# Side-chain swaps in a nanobody against 7,8-dihydroneopterin aldolase

Target, 7,8-dihydroneopterin aldolase: MPSSAPRSTPDRITVHGLTGHGYHGVYPPEREHGQTFRVDAVLELDTAPAAAGDDLTLTVHYGELAQQLHALLVGEPVDLLETLAQRLADCCLAYPVVDAVEITVHKPEVDLGVPADDVTVAIRRERQ

Starting nanobody, numbered sequentially along its chain: QVQLVESGGGLVQPGGSLRLSCAASGFTFSYSFMTWVRQAPGKGPEWIATILPNDFAQYDDSTKGRFTISRDNAKNTLYLQMTSLKPEDTALYYCAKVRLPVEPGSLDNIDYRGPGTQVTVSS

Predicted structure:
């Protein structure tokens, strides 16, 4: 008999470390020269229906998703990493089976004037 | 001012081929999601294919394998190569600049579209 409430983390699909050269940012050298952006996308869904029937239509085609996310990184520049992260989340949530997504956008080439490896923006969005 | 102008339509026999072109201006073409749409008389618009800024292409199942979307960023031109044409492919074909495609095949995110070019597949 299952318990009255689930106690585990939801199933996840992760697109980890997806990179693209983009021109996002407000600072003029960022817009002129661009930089590498790195993205982690963690999708929350129930994988059991797809696995039960070996049915691709009940899950996320992560190859296609990766192409869509990459297209955003290399596409039209936005001013804020928060805006970029929101657009990436919207792509993931366009898959009806995805209940929630966590997006982390990295700027590993950022120059802060002090030593740092990276600057990130991380967001979580849930299906409404 | 955004402008999209299609060309290359015409009359063709079943089994034939055509290449449609869409000349674009007024926006940064290489950053854009570009889409082909068709509309037959008495029917609603039908999504055909979208090409993304990284040149990844997505297709409607009914034309997949027969139609190929492509673009030339140096010429600001979008293409649709159509082969193995059937009478049911008869329609007005137009290109569109789209915002982020929320779902493949959605027509709700079209920003601008051209006037179209007629394709007629008939004996």
């Amino acid at each position: 008999m299952p318990s009255s409430a689930p106690r585990s983390t939801p199933d996840r699909i992760t697109v980890h470390g997806l990179t693209g050269h983009g021109y996002h940012g407000v600072y003029p050298p960022e817009r002129e020269h661009g930089q590498t952006f790195r993205v982690d996308a963690v999708l929350e869904l129930d994988t059991a229906p797809a696995a039960a029937g070996d049915d691709l239509t009940l899950t996320v085609h992560y190859g296609e998703l990766a192409q869509q996310l990459h297209a955003l990184l290399v596409g039209e520049p936005v001013d804020l990493l928060e805006t970029l992260a929101q657009r990436l989340a919207d792509c993931c949530l366009a898959y009806p089976v995805v209940d929630a997504v966590e997006i982390t956008v990295h700027k590993p080439e950022v120059d802060l004037g002090v030593p740092a490896d990276d600057v990130t923006v991380a967001i979580r969005r849930e299906r409404q | 001012q955004v402008q999209l102008v299609e060309s290359g339509g015409g009359l063709v026999q079943p089994g034939g081929s055509l290449r449609l072109s869409c000349a674009a201006s007024g926006f940064t073409f290489s950053y854009s999601f570009m889409t082909w749409v068709r509309q037959a008389p008495g029917k609603g618009p039908e999504w055909i294919a979208t090409i993304l800024p990284n040149d990844f292409a997505q297709y409607d199942d009914s034309t997949k394998g027969r139609f190929t979307i492509s673009r030339d960023n140096a010429k600001n031109t979008l293409y649709l190569q159509m082969t193995s044409l059937k009478p049911e492919d008869t329609a007005l074909y137009y290109c569109a600049k789209v915002r982020l495609p929320v779902e493949p095949g959605s027509l709700d995110n079209i920003d601008y579209r051209g006037p179209g070019t007629q394709v007629t597949v008939s004996s």

The structures here, and every effect on binding, are computed predictions rather than measurements.

## Step 1: Asn54 to Ser

What happens when Asn54, in the binder's CDR2, becomes serine?

The design ranks far lower than its parent, the starting nanobody, which stays in place. Asn54 hydrogen-bonds to the target's His70 and to both the backbone and side chain of Gln67, while resting against Ala71. With serine, the binder cannot be placed reliably. A short hydroxyl side chain probably cannot span the partners that the amide links.

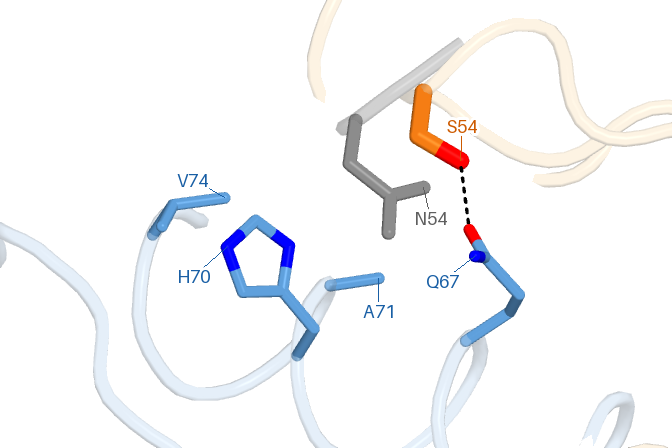
Asn54 to Ser, with the old side chain in gray, the new one in orange, and target residues Gln67, His70, Ala71 and Val74 in blue. Dashes in these pictures mark polar contacts in a single prediction; the text follows the consensus of the predictions, so the two can differ.

## Step 2: Tyr31 to Ser

How does the binder fare with serine replacing the aromatic Tyr31 of CDR1?

The swap is predicted to be tolerated, with no clear gain, so the parent is retained. Tyrosine lies against the target loop at Gly75, Glu76 and Pro77. Serine gives up Pro77 but forms a backbone-to-backbone hydrogen bond with Glu76, which also gains a salt bridge to the binder's Lys97. The new polar contacts may offset the loss of the ring.

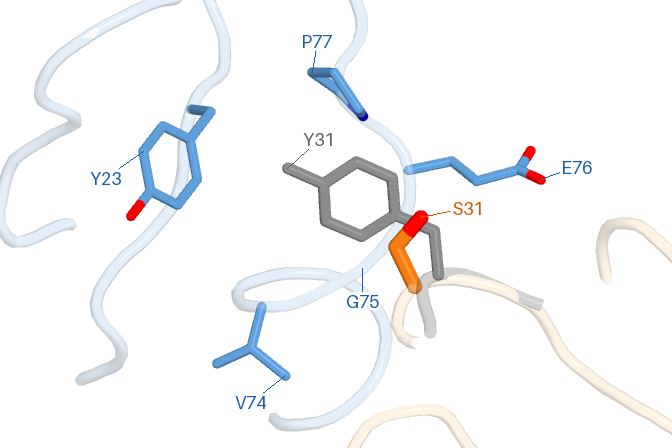
Tyr31 to Ser, beside target residues Tyr23, Gly75, Glu76 and Pro77.

## Step 3: Tyr31 to Arg

What does a long, positively charged side chain do at the same position?

This design is predicted to bind better and becomes the parent. Like serine, arginine touches the target's Gly75 and Glu76, makes the backbone hydrogen bond, and is accompanied by the salt bridge from binder Lys97. It also reaches the target's Tyr23, while binder Ser32 gains a hydrogen bond to Glu76. The advantage over serine plausibly comes from that longer reach and from positive charge beside an acidic residue.

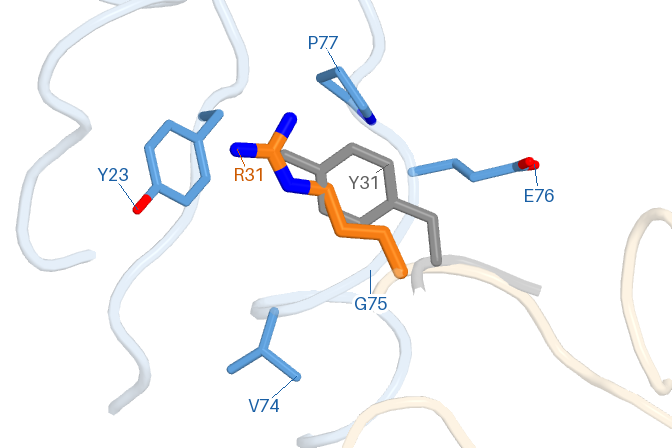
Tyr31 to Arg, with the target's Tyr23, Gly75, Glu76 and Pro77.

## Step 4: Leu52 to Val

Valine is also hydrophobic, but one carbon smaller than leucine. How does it compare at position 52 of the binder's CDR2?

The predicted effect is strongly negative, and leucine stays. Leu52 sits against Gln68 and Ala71 on a target helix, whereas the valine variant has no dependable binding arrangement. Valine branches closer to the backbone and may be too short to fill that space.

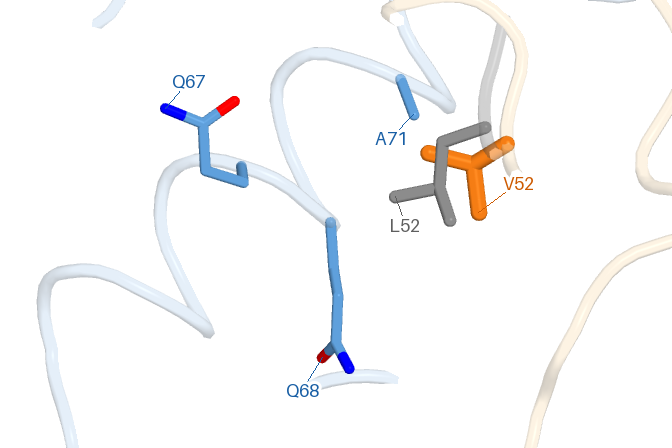
Leu52 to Val, near target residues Gln67, Gln68 and Ala71.

## Step 5: Ser32 to Lys

What follows from placing another positive charge in CDR1, next to Arg31?

The modelled interaction gets weaker, and the swap is dropped. Ser32 hydrogen-bonds to the target's Glu76, and lysine turns that into a salt bridge. However, the binder's Lys97 loses its own bridge to the same glutamate. The lysines appear to compete for one partner, so the added charge displaces an existing interaction.

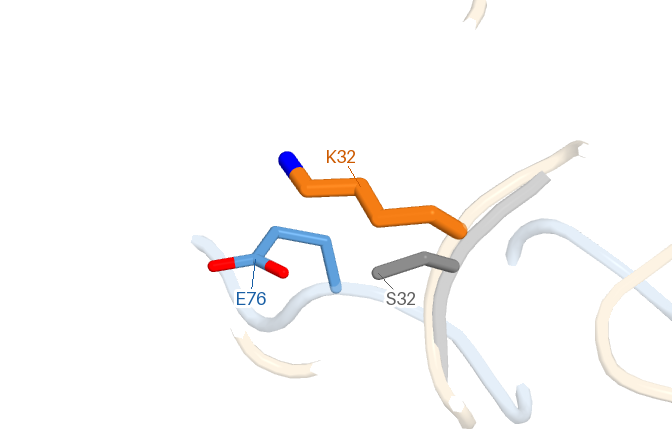
Ser32 to Lys, shown with the target's Glu76.

## Step 6: Leu52 to Arg

How does arginine behave in place of Leu52 in CDR2?

It is predicted to be very damaging, leaving the parent unchanged. Where leucine meets the target's Gln68 and Ala71, arginine yields no trustworthy placement of the binder. Its length and charge probably suit the small, nonpolar alanine surface poorly. Together with valine, it suggests that this position is selective about both shape and chemistry.

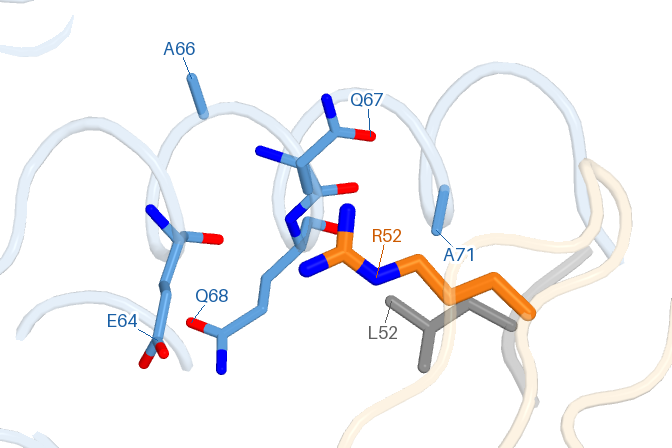
Leu52 to Arg, overlaid on the parent's pose, with target residues Glu64, Gln67, Gln68 and Ala71.

## Step 7: Phe56 to Leu

What is the effect of trading the ring of Phe56, in CDR2, for an aliphatic side chain?

The variant ranks lower and is set aside. Phenylalanine covers Glu64 and Gln67 of the target helix, but leucine reaches only Gln67. The binder's Leu52 also loses touch with the target's Gln68. A broad ring can lie along the methylene groups of polar side chains, which may be why it fits this surface better.

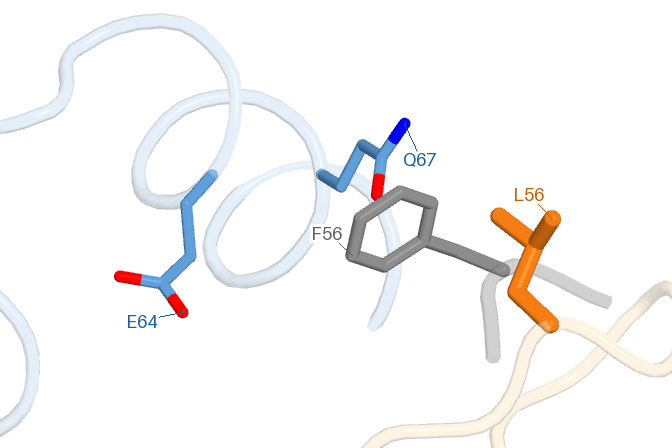
Phe56 to Leu, alongside target residues Glu64 and Gln67.

## Step 8: Arg31 to Ile

Suppose the binder's Arg31 becomes a branched hydrophobic residue. How does the design respond?

It is predicted to bind far worse, so arginine remains. The parent uses this position to engage the target's Tyr23, Gly75 and Glu76, while the isoleucine complex is too uncertain to read contacts from. Lost charge is unlikely to be the whole cause, since neutral tyrosine and serine both sit against this loop. Branching next to the backbone may hinder the close approach.

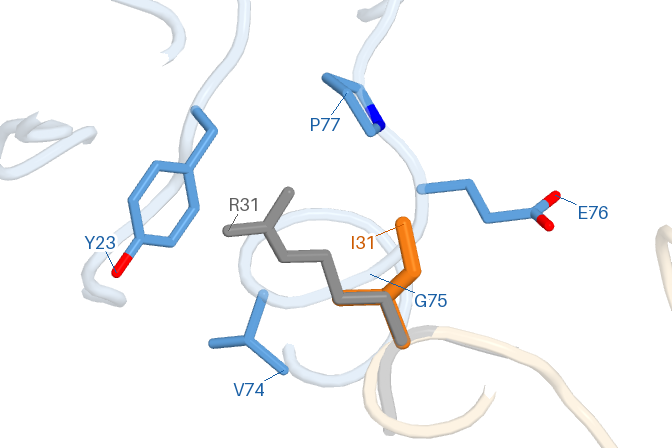
Arg31 to Ile, superimposed on the parent's pose, with target residues Tyr23, Gly75, Glu76 and Pro77.

## Step 9: Phe56 to Asn

What does a polar amide do in place of the binder's Phe56?

The modelled interaction gets much weaker, and the parent stands. Asparagine still touches the target's Gln67, but it loses Glu64 and makes no hydrogen bond in return. Leucine keeps the same contact at a smaller cost, which suggests that nonpolar bulk matters here even though the target residues are polar.

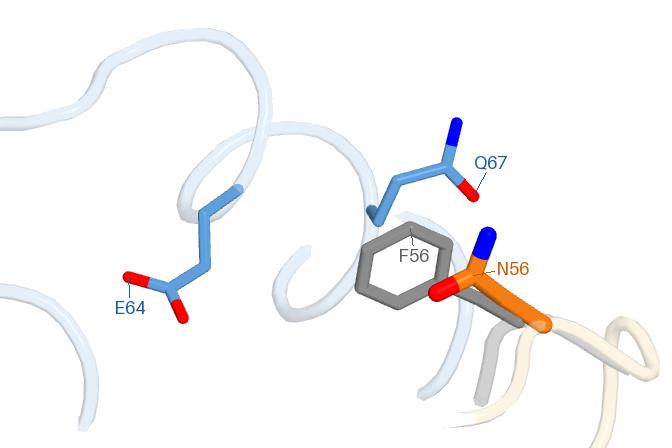
Phe56 to Asn, with Glu64 and Gln67 of the target.

## Step 10: Pro53 to Val

Proline restricts the backbone of CDR2. What happens when valine takes its place?

The ranking is essentially unchanged, and proline is kept. Pro53 rests on the target's Gly75, whereas valine meets the neighbouring Val74, and the binder's Asn54 no longer lies against the target's Ala71. Either compact, nonpolar residue seems able to find a contact where the helix gives way to the loop.

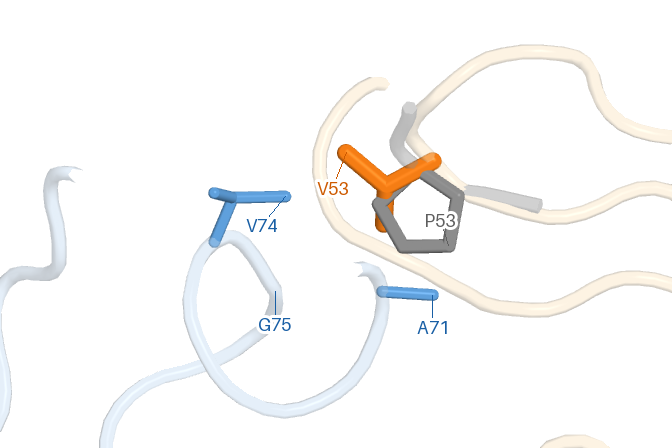
Pro53 to Val, near the target's Ala71, Val74 and Gly75.

## Step 11: Leu100 to Ile

How does the binder respond when Leu100, in CDR3, becomes its isomer?

The predicted effect is neutral, so leucine carries on. Both side chains lean on the target's Arg87, and no other contact changes. This contact apparently depends little on where the side chain branches.

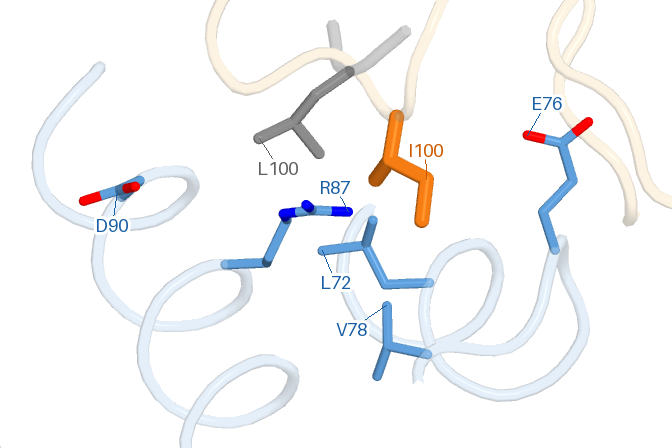
Leu100 to Ile, among target residues Leu72, Glu76, Val78, Arg87 and Asp90.

## Step 12: Arg31 to Lys

How does lysine compare with arginine at position 31 of CDR1?

The two rank roughly level, and the parent keeps arginine. Lysine preserves the contacts with the target's Tyr23, Gly75 and Glu76, including the backbone hydrogen bond. Elsewhere, binder Gln58 gains a hydrogen bond to target Gln68 without evident benefit. A long, flexible, positive side chain seems to be what counts, more than arginine's particular head group.

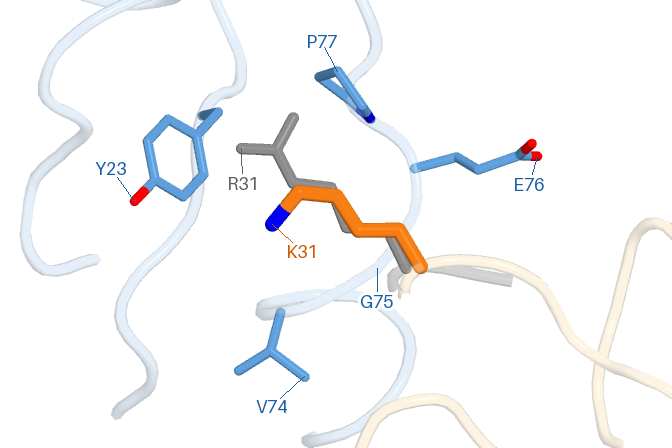
Arg31 to Lys, beside Tyr23, Gly75, Glu76 and Pro77 of the target.

## Step 13: Ser32 to Ala

What comes of removing the hydroxyl from Ser32 in CDR1?

The swap is predicted to be advantageous, and Ala32 joins Arg31 in the new parent. Serine's hydrogen bond to the target's Glu76 disappears, leaving alanine only grazing that residue. Binder Gln58 gains a hydrogen bond to target Gln68, but that bond brings no clear gain in step 12, so the contacts do not fully explain the result. Perhaps the hydroxyl offers little to a glutamate already paired with the binder's Lys97.

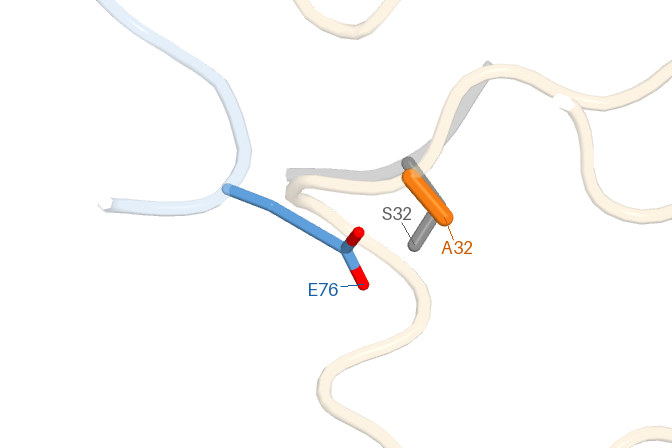
Ser32 to Ala, next to target residue Glu76.

## Step 14: Phe56 to Ala

What does alanine do at position 56 in CDR2?

The design ranks far below the parent and is discarded. Alanine retains the target's Gln67 but misses Glu64, and binder Gln58 loses its hydrogen bond to target Gln68. In CDR3, Arg99 loses its packing against the target's Arg87, and Leu100 trades the target's Asp90 for Leu72. Such distant changes suggest that the ring helps set the orientation of the whole nanobody.

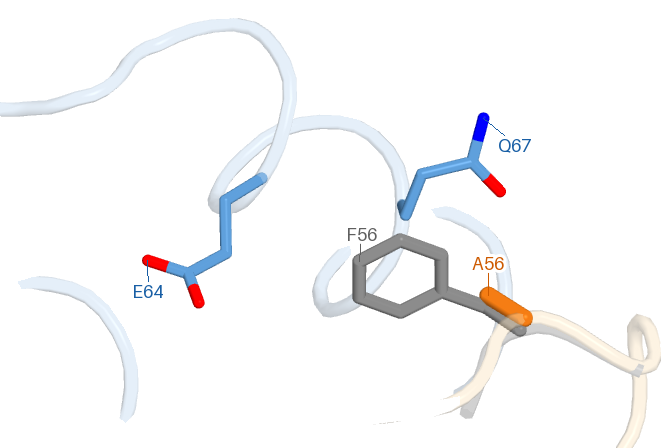
Phe56 to Ala, shown with target residues Glu64 and Gln67.

## Step 15: Arg31 to Tyr

With Ala32 now beside it, how does the original tyrosine fare at binder position 31?

The predicted effect is negative, and Arg31 is retained. Tyrosine regains the target's Pro77 but gives up Tyr23 and the backbone hydrogen bond with Glu76. The binder also loses the Lys97 salt bridge to Glu76, the Gln58 hydrogen bond to Gln68 and the packing of Arg99 against Arg87, although its Leu100 picks up the target's Leu72. Arginine's advantage therefore appears not to depend on the Ser32 hydrogen bond of step 3.

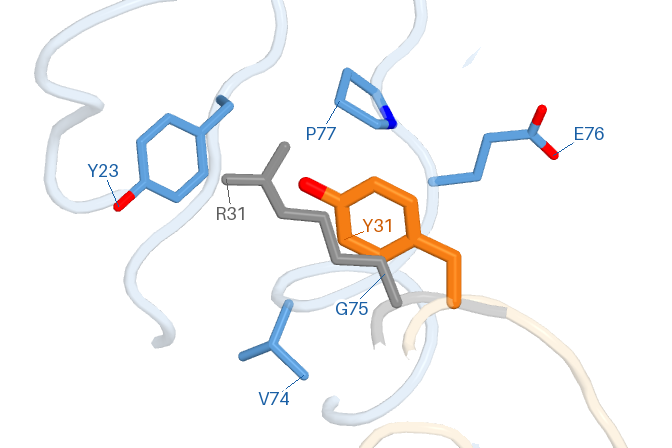
Arg31 to Tyr, with target residues Tyr23, Gly75, Glu76 and Pro77.

## Step 16: Gly105 to Tyr

What happens when the flexible Gly105 of CDR3 acquires a large aromatic side chain?

The modelled interaction gets stronger, and the swap is carried forward. Neither glycine nor tyrosine touches the target consistently. Nearby, binder Leu107 takes over from Leu100 against the target's Asp90, and binder Val102 leaves the target's Cys91. Binder Gln58 now rests against target Gln68 instead of hydrogen-bonding to it. Tyrosine may reshape or stiffen CDR3, but the contacts alone do not establish the cause.

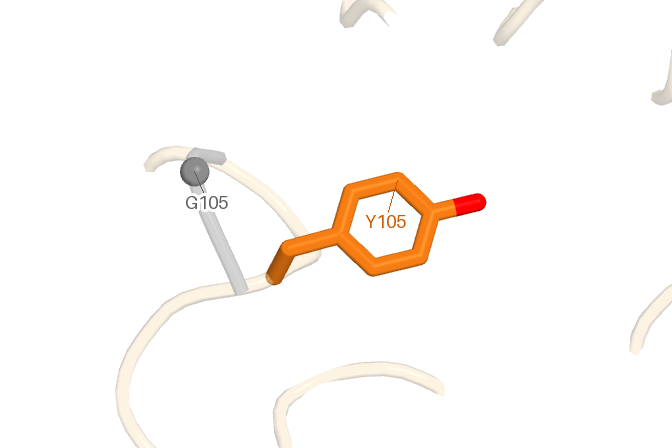
Gly105 to Tyr, with no target residue near enough to be drawn.

## The resulting design

The best design overall combines Tyr31 to Arg, Ser32 to Ala and Gly105 to Tyr. It is predicted to bind far better than the starting nanobody, and its interface is modelled with confidence.

Final sequence: QVQLVESGGGLVQPGGSLRLSCAASGFTFSRAFMTWVRQAPGKGPEWIATILPNDFAQYDDSTKGRFTISRDNAKNTLYLQMTSLKPEDTALYYCAKVRLPVEPYSLDNIDYRGPGTQVTVSS

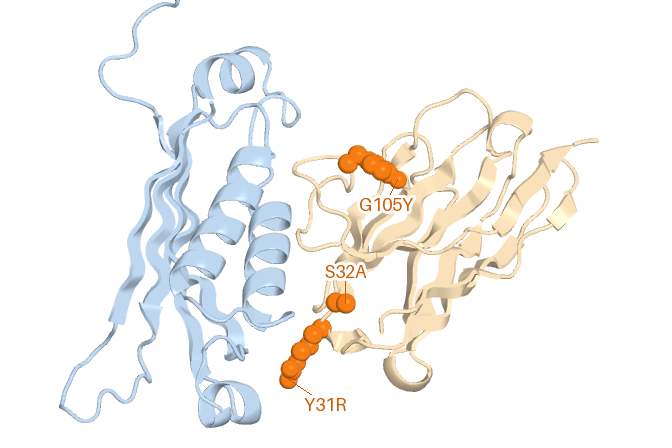
The whole final complex, with the target in pale blue, the binder in pale orange, and side chains that differ from the start as orange spheres.

## What this target wants from a binder

Along the target helix from Glu64 to Ala71, the predictions favor the original CDR2 residues: leucine at 52, a hydrogen-bonding asparagine at 54 and a broad phenylalanine ring at 56. Every smaller replacement tried at these positions ranks lower, as does arginine at 52.

At the target's Tyr23, Gly75 and Glu76, they favor a long, positive residue at binder position 31, either arginine or lysine, with a small alanine at 32 and Lys97 free to form its salt bridge. They argue against isoleucine at 31 and a competing lysine at 32.

Binder positions 53 and 100 each accept the nonpolar alternative tried. CDR3 extends the interface over the target's Leu72, Arg87, Asp90 and Ala94, and within that loop the predictions favor tyrosine over glycine at 105, probably for how it positions its neighbours.